Target, a 2Fe-2S iron-sulfur cluster binding domain-containing protein from Eubacteriales: MNDYRITDGATGEAFLCHSDENLLAAMRRSGKGPIKTGCFGGGCGVCKVRISDGRYHVFKKMSRAHISPEEEEQSIVLACCVKPLSNITLIKA

Starting design, a 66-residue minibinder: QKKKVKKAKKEYKKFIKKNKNKIEKNGLEEMVRSMWDNLEYYEKNGEDEDLAVEYFEDFKKFIRSL

Structure prediction before any mutation:
């Protein structure tokens, strides 16, 4: 299991995220970060962010009401639906 | 119109009314609006009703946990 650094692109502050942990859960565990807390289910759209650098995989279907295919192509995701494959830089979408 | 999502929308209204104080206390107004938009999207598009119901069930589980 790897730990990756997830960096807030606006502030430079970071939190650690396990490779098998979604980005929202990791931020909540660390107690700080830029992601709005959503319902963790992929349907509410509140945890929407842009990944400006890094690799990730989408492990849970993201609601098309909130993430269009075009947005997904631009690395706009729901943080509760993705897990890191590298260190990541994120900003608000 | 698909029955599952229409039924979920009716249940949603009751659920929000029952949990109004919890929603306000935790500042969840944006989440509540977004979940309604989610249900409306899947009702209009008529695809993936089971997925829409799953999103709503996860939402209820989250609210109940607060």
């Amino acid at each position: 299991m790897n730990d990756y650094r997830i960096t807030d692109g606006a502030t430079g502050e970071a939190f650690l995220c396990h490779s098998d942990e979604n980005l929202l859960a990791a931020m909540r565990r660390s107690g700080k970060g830029p992601i709005k807390t959503g319902c963790f289910g992929g349907g509410c759209g509140v945890c929407k962010v842009r990944i400006s650098d890094g690799r990730y995989h989408v492990f849970k279907k993201m609601s098309r009401a909130h993430i269009s295919p075009e947005e997904e192509e631009q690395s706009i995701v729901l943080a509760c639906c993705v897990k890191p494959l590298s260190n990541i830089t994120l900003i608000k979408a | 119109q698909k029955k599952k999502v229409k039924k979920a929308k009716k249940e949603y209204k009751k659920f929000i009314k029952k949990n109004k104080n919890k929603i306000e206390k935790n500042g969840l107004e944006e989440m509540v609006r977004s979940m309604w938009d989610n249900l409306e999207y899947y009702e209009k598009n008529g695809e993936d009703e089971d997925l829409a119901v799953e999103y709503f069930e996860d939402f209820k589980k989250f609210i109940r946990s607060l």

The site lay on two stretches of target loop, one running from K36 to V46 and rich in glycine and cysteine, the other more polar and running from K60 to H66. The binder faced them with its second and third helices. All structures and effects described here came from computation, not from experiment.

The first variant combined E30D, M31F and Y42R. In the binder, E30 had formed a salt bridge with target K36, M31 had rested against target G38, C39, C44 and V46, and Y42 had hydrogen-bonded to the backbone of target R64. The model indicated greatly impaired binding. It found no reliable placement for the binder, so the loss could not be traced to any one replacement.

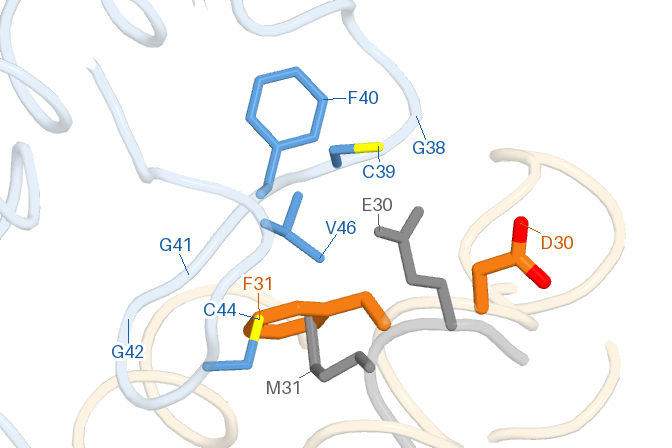
M31F and E30D beside target G38 to G42, C44 and V46, with old side chains gray, new ones orange and target residues blue. Only one of the repeated predictions is pictured each time, with dashes for its possible hydrogen bonds; some don't hold up in repeat predictions, and the text doesn't count them.

Next came Y41F, L51W and F62V, at positions that had touched target R64 and A65, K61, and C39 and F40, respectively. Incorporating them was predicted to reduce affinity, and the starting design stayed. The docking was too uncertain to read, although a bulkier residue at 51 or a smaller one at 62 could have spoiled the fit.

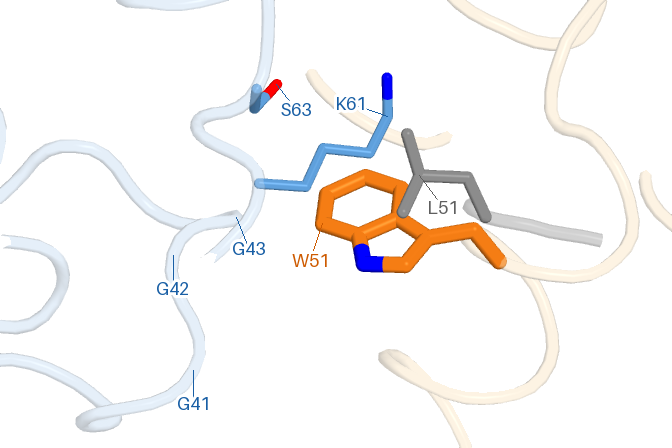
L51W near target G41 to G43, K61 and S63.

Another variant carried D37K, N38S and Y55F. D37 had only grazed target A65 and H66, while N38 had met G43 and A65 and hydrogen-bonded to S63. Y55 had covered target G41 to G43 and S63, with hydrogen bonds to the K61 and S63 backbone. With these replacements, modelled binding improved, and this became the best design so far.

The new K37 leaned on target H66, and S38 hydrogen-bonded to S63, H66 and the G43 backbone. F55 gave up the hydroxyl's bonds but spanned target G42, G43 and K61 to S63. Binder Y42 also reached S63, while S34 lost a hydrogen bond and M35 a contact with target C44. The short serine may have suited the closely approaching loops, but none of the three was tested alone.

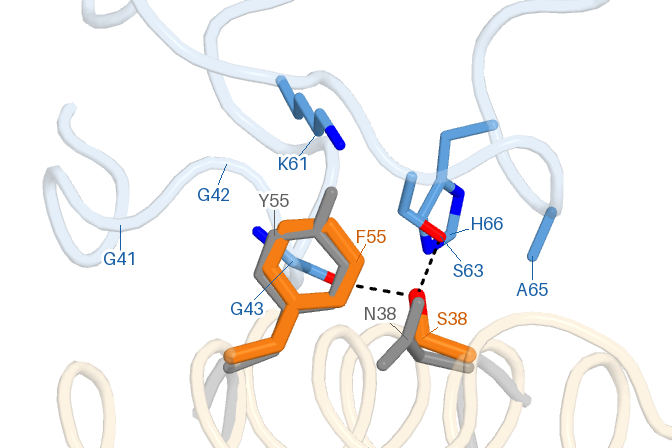
Y55F and N38S among target G41 to G43, K61, S63, A65 and H66.

M31F was then paired with K37W, replacing the methionine against target G38, C39, C44 and V46 and the lysine against H66. In the model, the pair appeared to impair binding severely. Both rings kept those partners, and F31 added target T37, but the E30 salt bridge disappeared, as did contacts of binder M35 with target G43 and binder F62 with target F40. A rigid ring at 31 may have displaced its neighbors where a flexible methionine could adapt.

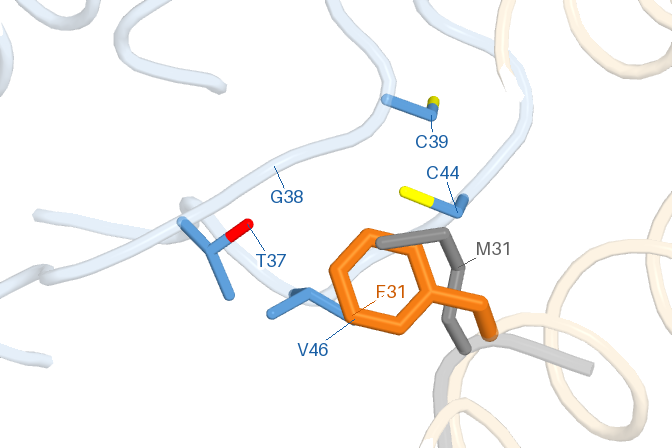
M31F against target T37, G38, C39, C44 and V46.

E30K, F55L and F62V altered the partner of target K36, the ring bridging both loops, and the ring on target C39 and F40. The prediction was for much weaker binding. K30 found no lasting partner, L55 lost target K61 and M62, and V62 lost C39. A new salt bridge from binder D58 to target K60 apparently could not offset the reversed charge and smaller side chains.

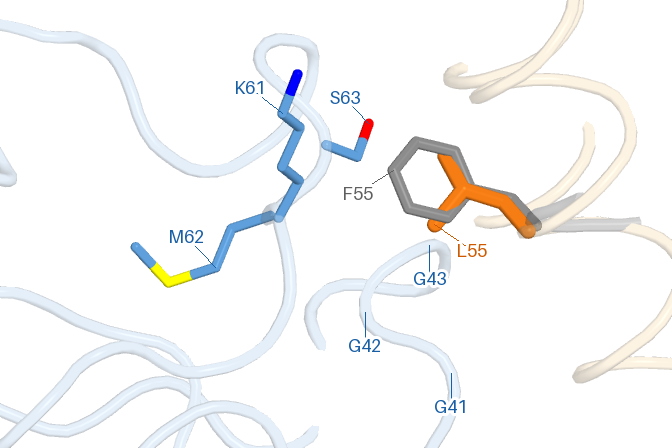
F55L beside target G41 to G43 and K61 to S63.

Y41N alone replaced the ring lying along target R64 and A65. It was expected to reduce affinity sharply. The asparagine reached only A65, and binder E30 lost its salt bridge as well. The broad ring probably mattered because it could cover part of the long arginine, which a short amide could not.

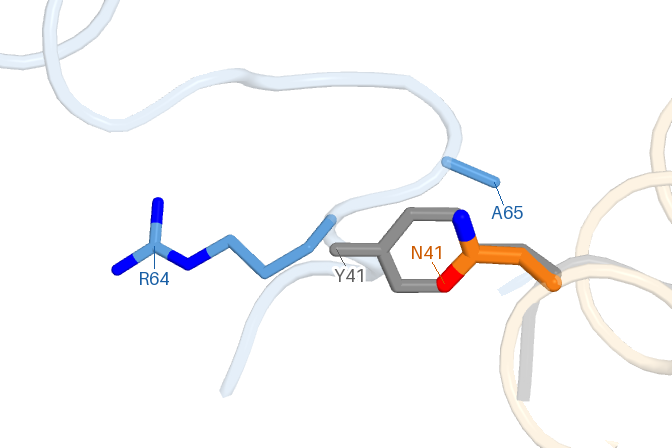
Y41N next to target R64 and A65.

Y41Q, Y42S and L51W together changed the binder's contacts with target R64 and A65, S63 and R64, and K61, respectively. Modelled binding was badly compromised, and no dependable complex emerged. Removing both tyrosines plausibly left the polar loop without support, though the tryptophan may have contributed.

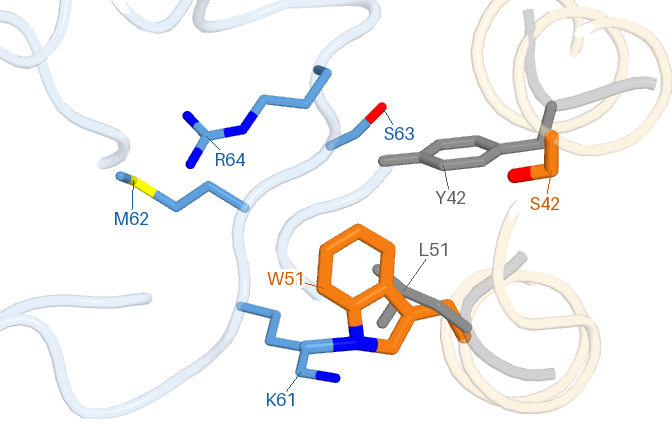
L51W and Y42S along target K61 to R64.

M31A, S38A and F62V took out the methionine and phenylalanine flanking target C39, and the hydroxyl bonded to G43, S63 and H66. These appeared to weaken predicted binding greatly. The model could not settle on a binding mode, perhaps because so much nonpolar surface and a polar anchor went at once.

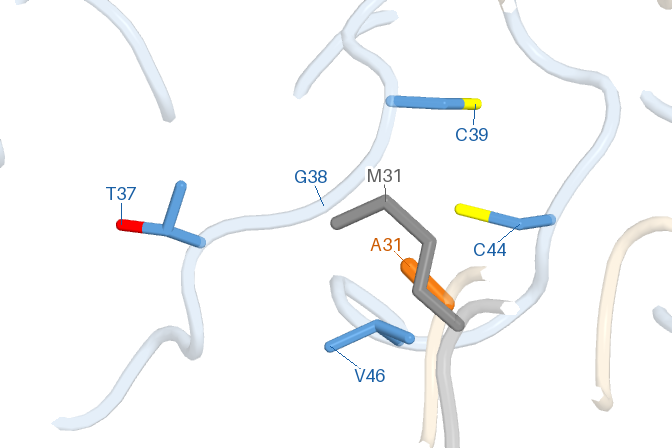
M31A by target T37, G38, C39, C44 and V46.

L51A, F55P and F62K all fell on the third helix, whose original residues had touched target K61, both loops, and C39 and F40, respectively. The model pointed to far poorer binding and gave no trustworthy arrangement. Proline tends to break a helix and lysine brings charge to a nonpolar patch, so there were several possible causes.

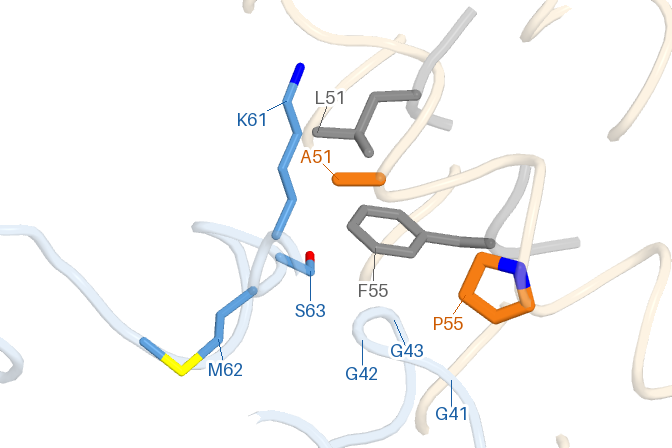
F55P and L51A near target G41 to G43 and K61 to S63.

K3R and L66Q changed the binder's first helix and its C-terminal residue, neither position having had a persistent target contact. Incorporating them was predicted to boost affinity, and both were carried into the best design so far. The new residues also stayed clear of the target. Binder S34 regained its hydrogen bond to the target C44 backbone, but the contacts did not explain how such remote replacements helped.

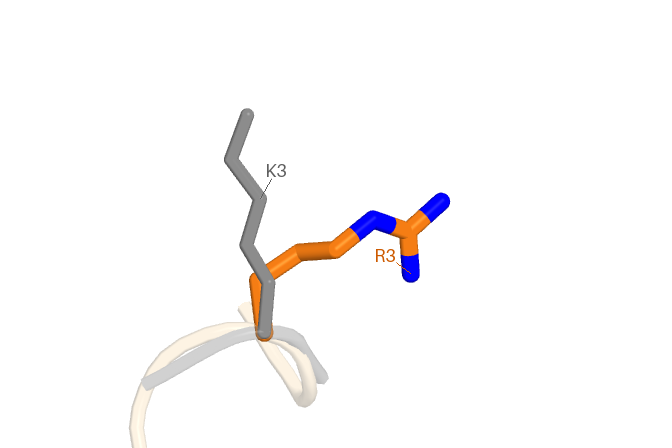
K3R, with no target residue close enough to be drawn.

The following variant held K37R, D58Y and F59Y. K37 had lain against target H66 and D58 against G41, while F59 had just brushed C39. Computed binding fell steeply. R37 only skimmed target A65 and H66, the tyrosines gained no partners, and binder F55 lost target M62. The extra bulk may have loosened the fit.

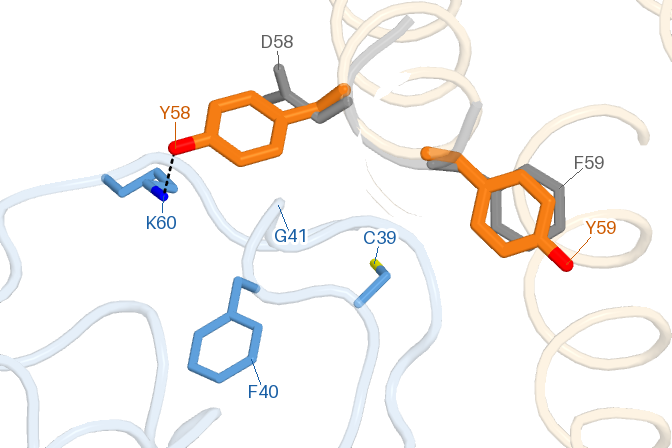
D58Y and F59Y beside target C39, F40, G41 and K60.

F59Y was also modelled alone, adding a hydroxyl to the ring at the edge of target C39. It appeared to impair binding, though less than the triple replacement had. Y59 made fuller contact with C39 but gained no hydrogen bond to the target, so the hydroxyl may have been shielded from water without compensation.

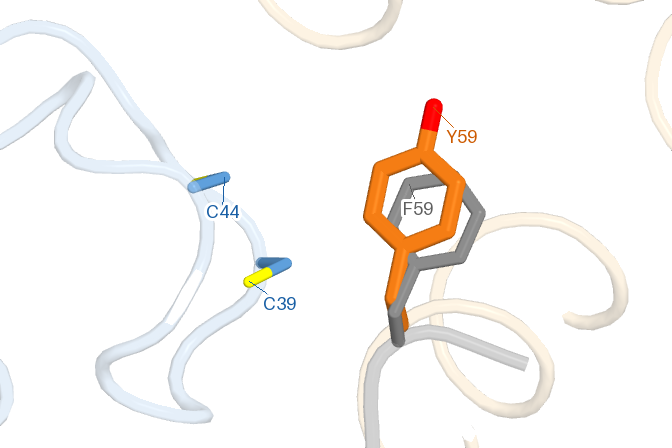
F59Y near target C39 and C44.

S38G and E54A removed the serine bonded to target G43, S63 and H66, and a glutamate with no regular partner. The model showed impaired binding. The glycine barely reached target A65 and H66, and binder S34, K37 and Y42 lost interactions with C44, H66 and S63, respectively. This suggested that the serine organized its surroundings, although E54A could not be excluded.

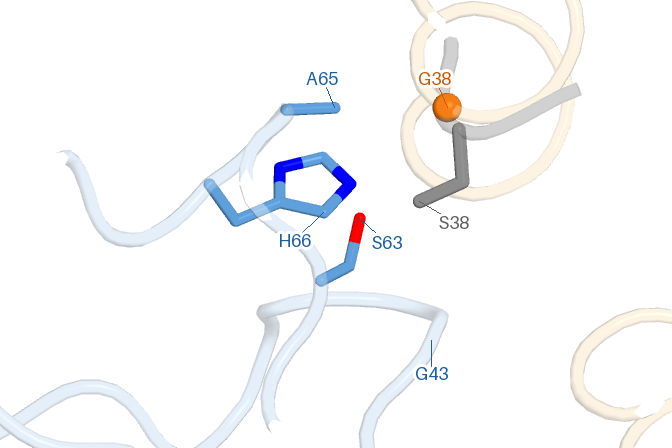
S38G facing target G43, S63, A65 and H66.

D58E lengthened the acidic residue resting on target G41. It was predicted to leave affinity essentially unaltered and was not kept. The glutamate made the same contact, suggesting room there for an extra methylene but nothing to gain from it.

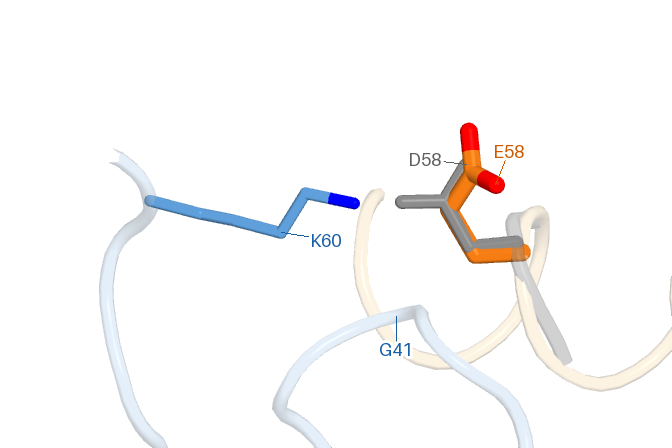
D58E by target G41 and K60.

S34G removed a side chain that had touched target C44 and hydrogen-bonded to its backbone, at a position whose own backbone bonded to target H66. Predicted binding improved, making this the best design so far. G34 kept the backbone bond, binder E30 gained contact with target V46, and F59 settled against C39, although S38 lost its bond to H66. Glycine usually costs helix stability, but here it probably let the helix sit more snugly against the cysteine loop.

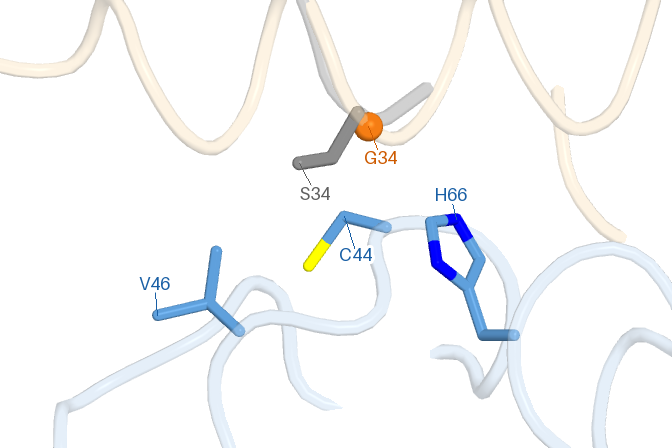
S34G beside target C44, V46 and H66.

Y42S by itself replaced the tyrosine that touched target S63 and hydrogen-bonded to the R64 backbone. In the model it appeared to impair binding. The serine held no lasting contact, presumably because its hydroxyl sat too near the helix to reach the loop.

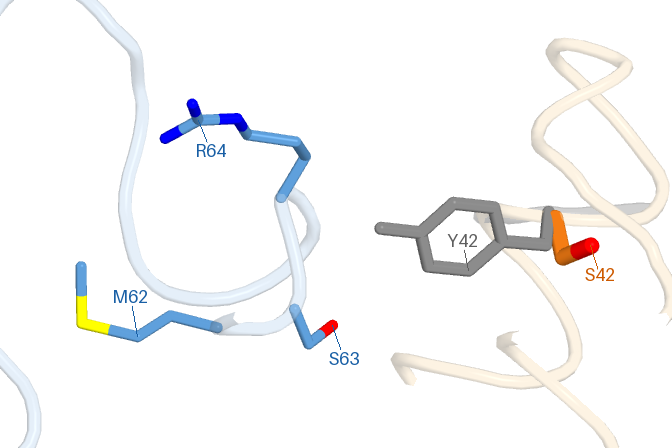
Y42S next to target M62, S63 and R64.

S38M, Y41V and F62Y changed the serine bonded to target G43 and S63, the ring on R64 and A65, and the ring on C39 and F40. The computed result was weaker binding. M38 and V41 each touched only target A65, while Y62 kept both partners. Binder M35 regained target C44, and F59 lost C39. The missing hydrogen bonds and uncovered arginine seemed the likeliest costs.

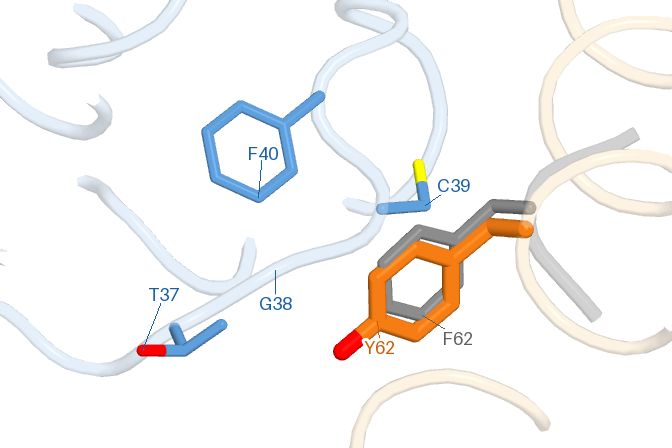
F62Y against target T37, G38, C39 and F40.

S38D and D58A replaced the same serine and the aspartate on target G41, which in this design also formed a salt bridge with K60. Together they were expected to reduce affinity greatly. D38 still bonded to target S63 and touched G43, but lost the backbone hydrogen bond, and A58 lost the salt bridge. Binder F55 gained target G41, while M35, Y42 and F59 each lost a contact. A carboxylate, unlike serine, cannot normally donate a hydrogen bond, which may have compounded the loss at 58.

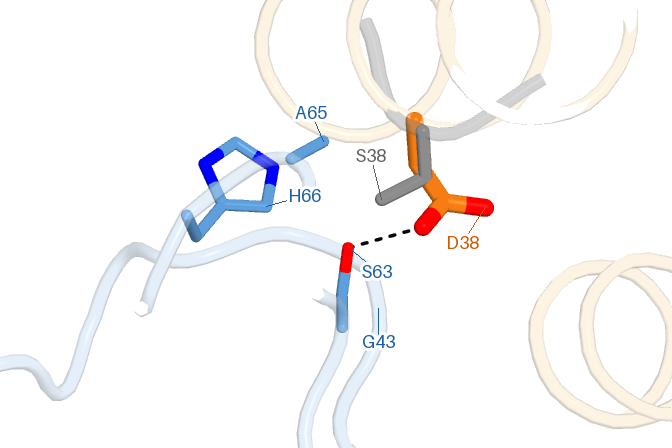
S38D among target G43, S63, A65 and H66.

The best design overall carried K3R, S34G, D37K, N38S, Y55F and L66Q. Its interface was modelled with confidence, and its predicted binding was far better than that of the starting design.

Its sequence: QKRKVKKAKKEYKKFIKKNKNKIEKNGLEEMVRGMWKSLEYYEKNGEDEDLAVEFFEDFKKFIRSQ

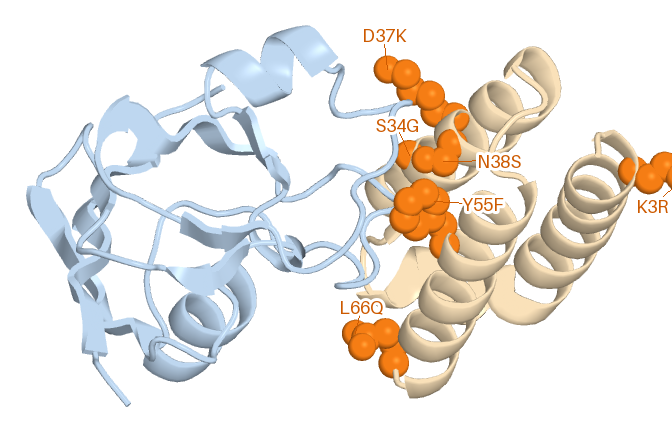
The final complex, with the target pale blue, the binder pale orange and side chains that differ from the start as orange spheres.

For this target, the predictions favored small residues where the second helix came closest: glycine at binder position 34, and at 38 a serine bonding to target G43 and S63. Around the glycine and cysteine loop they favored nonpolar cover from binder M31, M35, F59 and F62, with F55 spanning both loops. Along the polar loop, the favored binder residues were Y41 over target R64, Y42 reaching its backbone, L51 against K61, and K37 against A65 and H66. Acidic residues at binder 30 and 58 complemented target K36 and K60, with glutamate about as good as aspartate at 58.

The clearest things to avoid, from single replacements, were short polar residues at 41 or 42 and tyrosine at 59. Combined replacements argued less directly against a ring or alanine at 31, a positive charge at 30, tryptophan at 51, smaller side chains at 55 or 62, and giving up the serine at 38.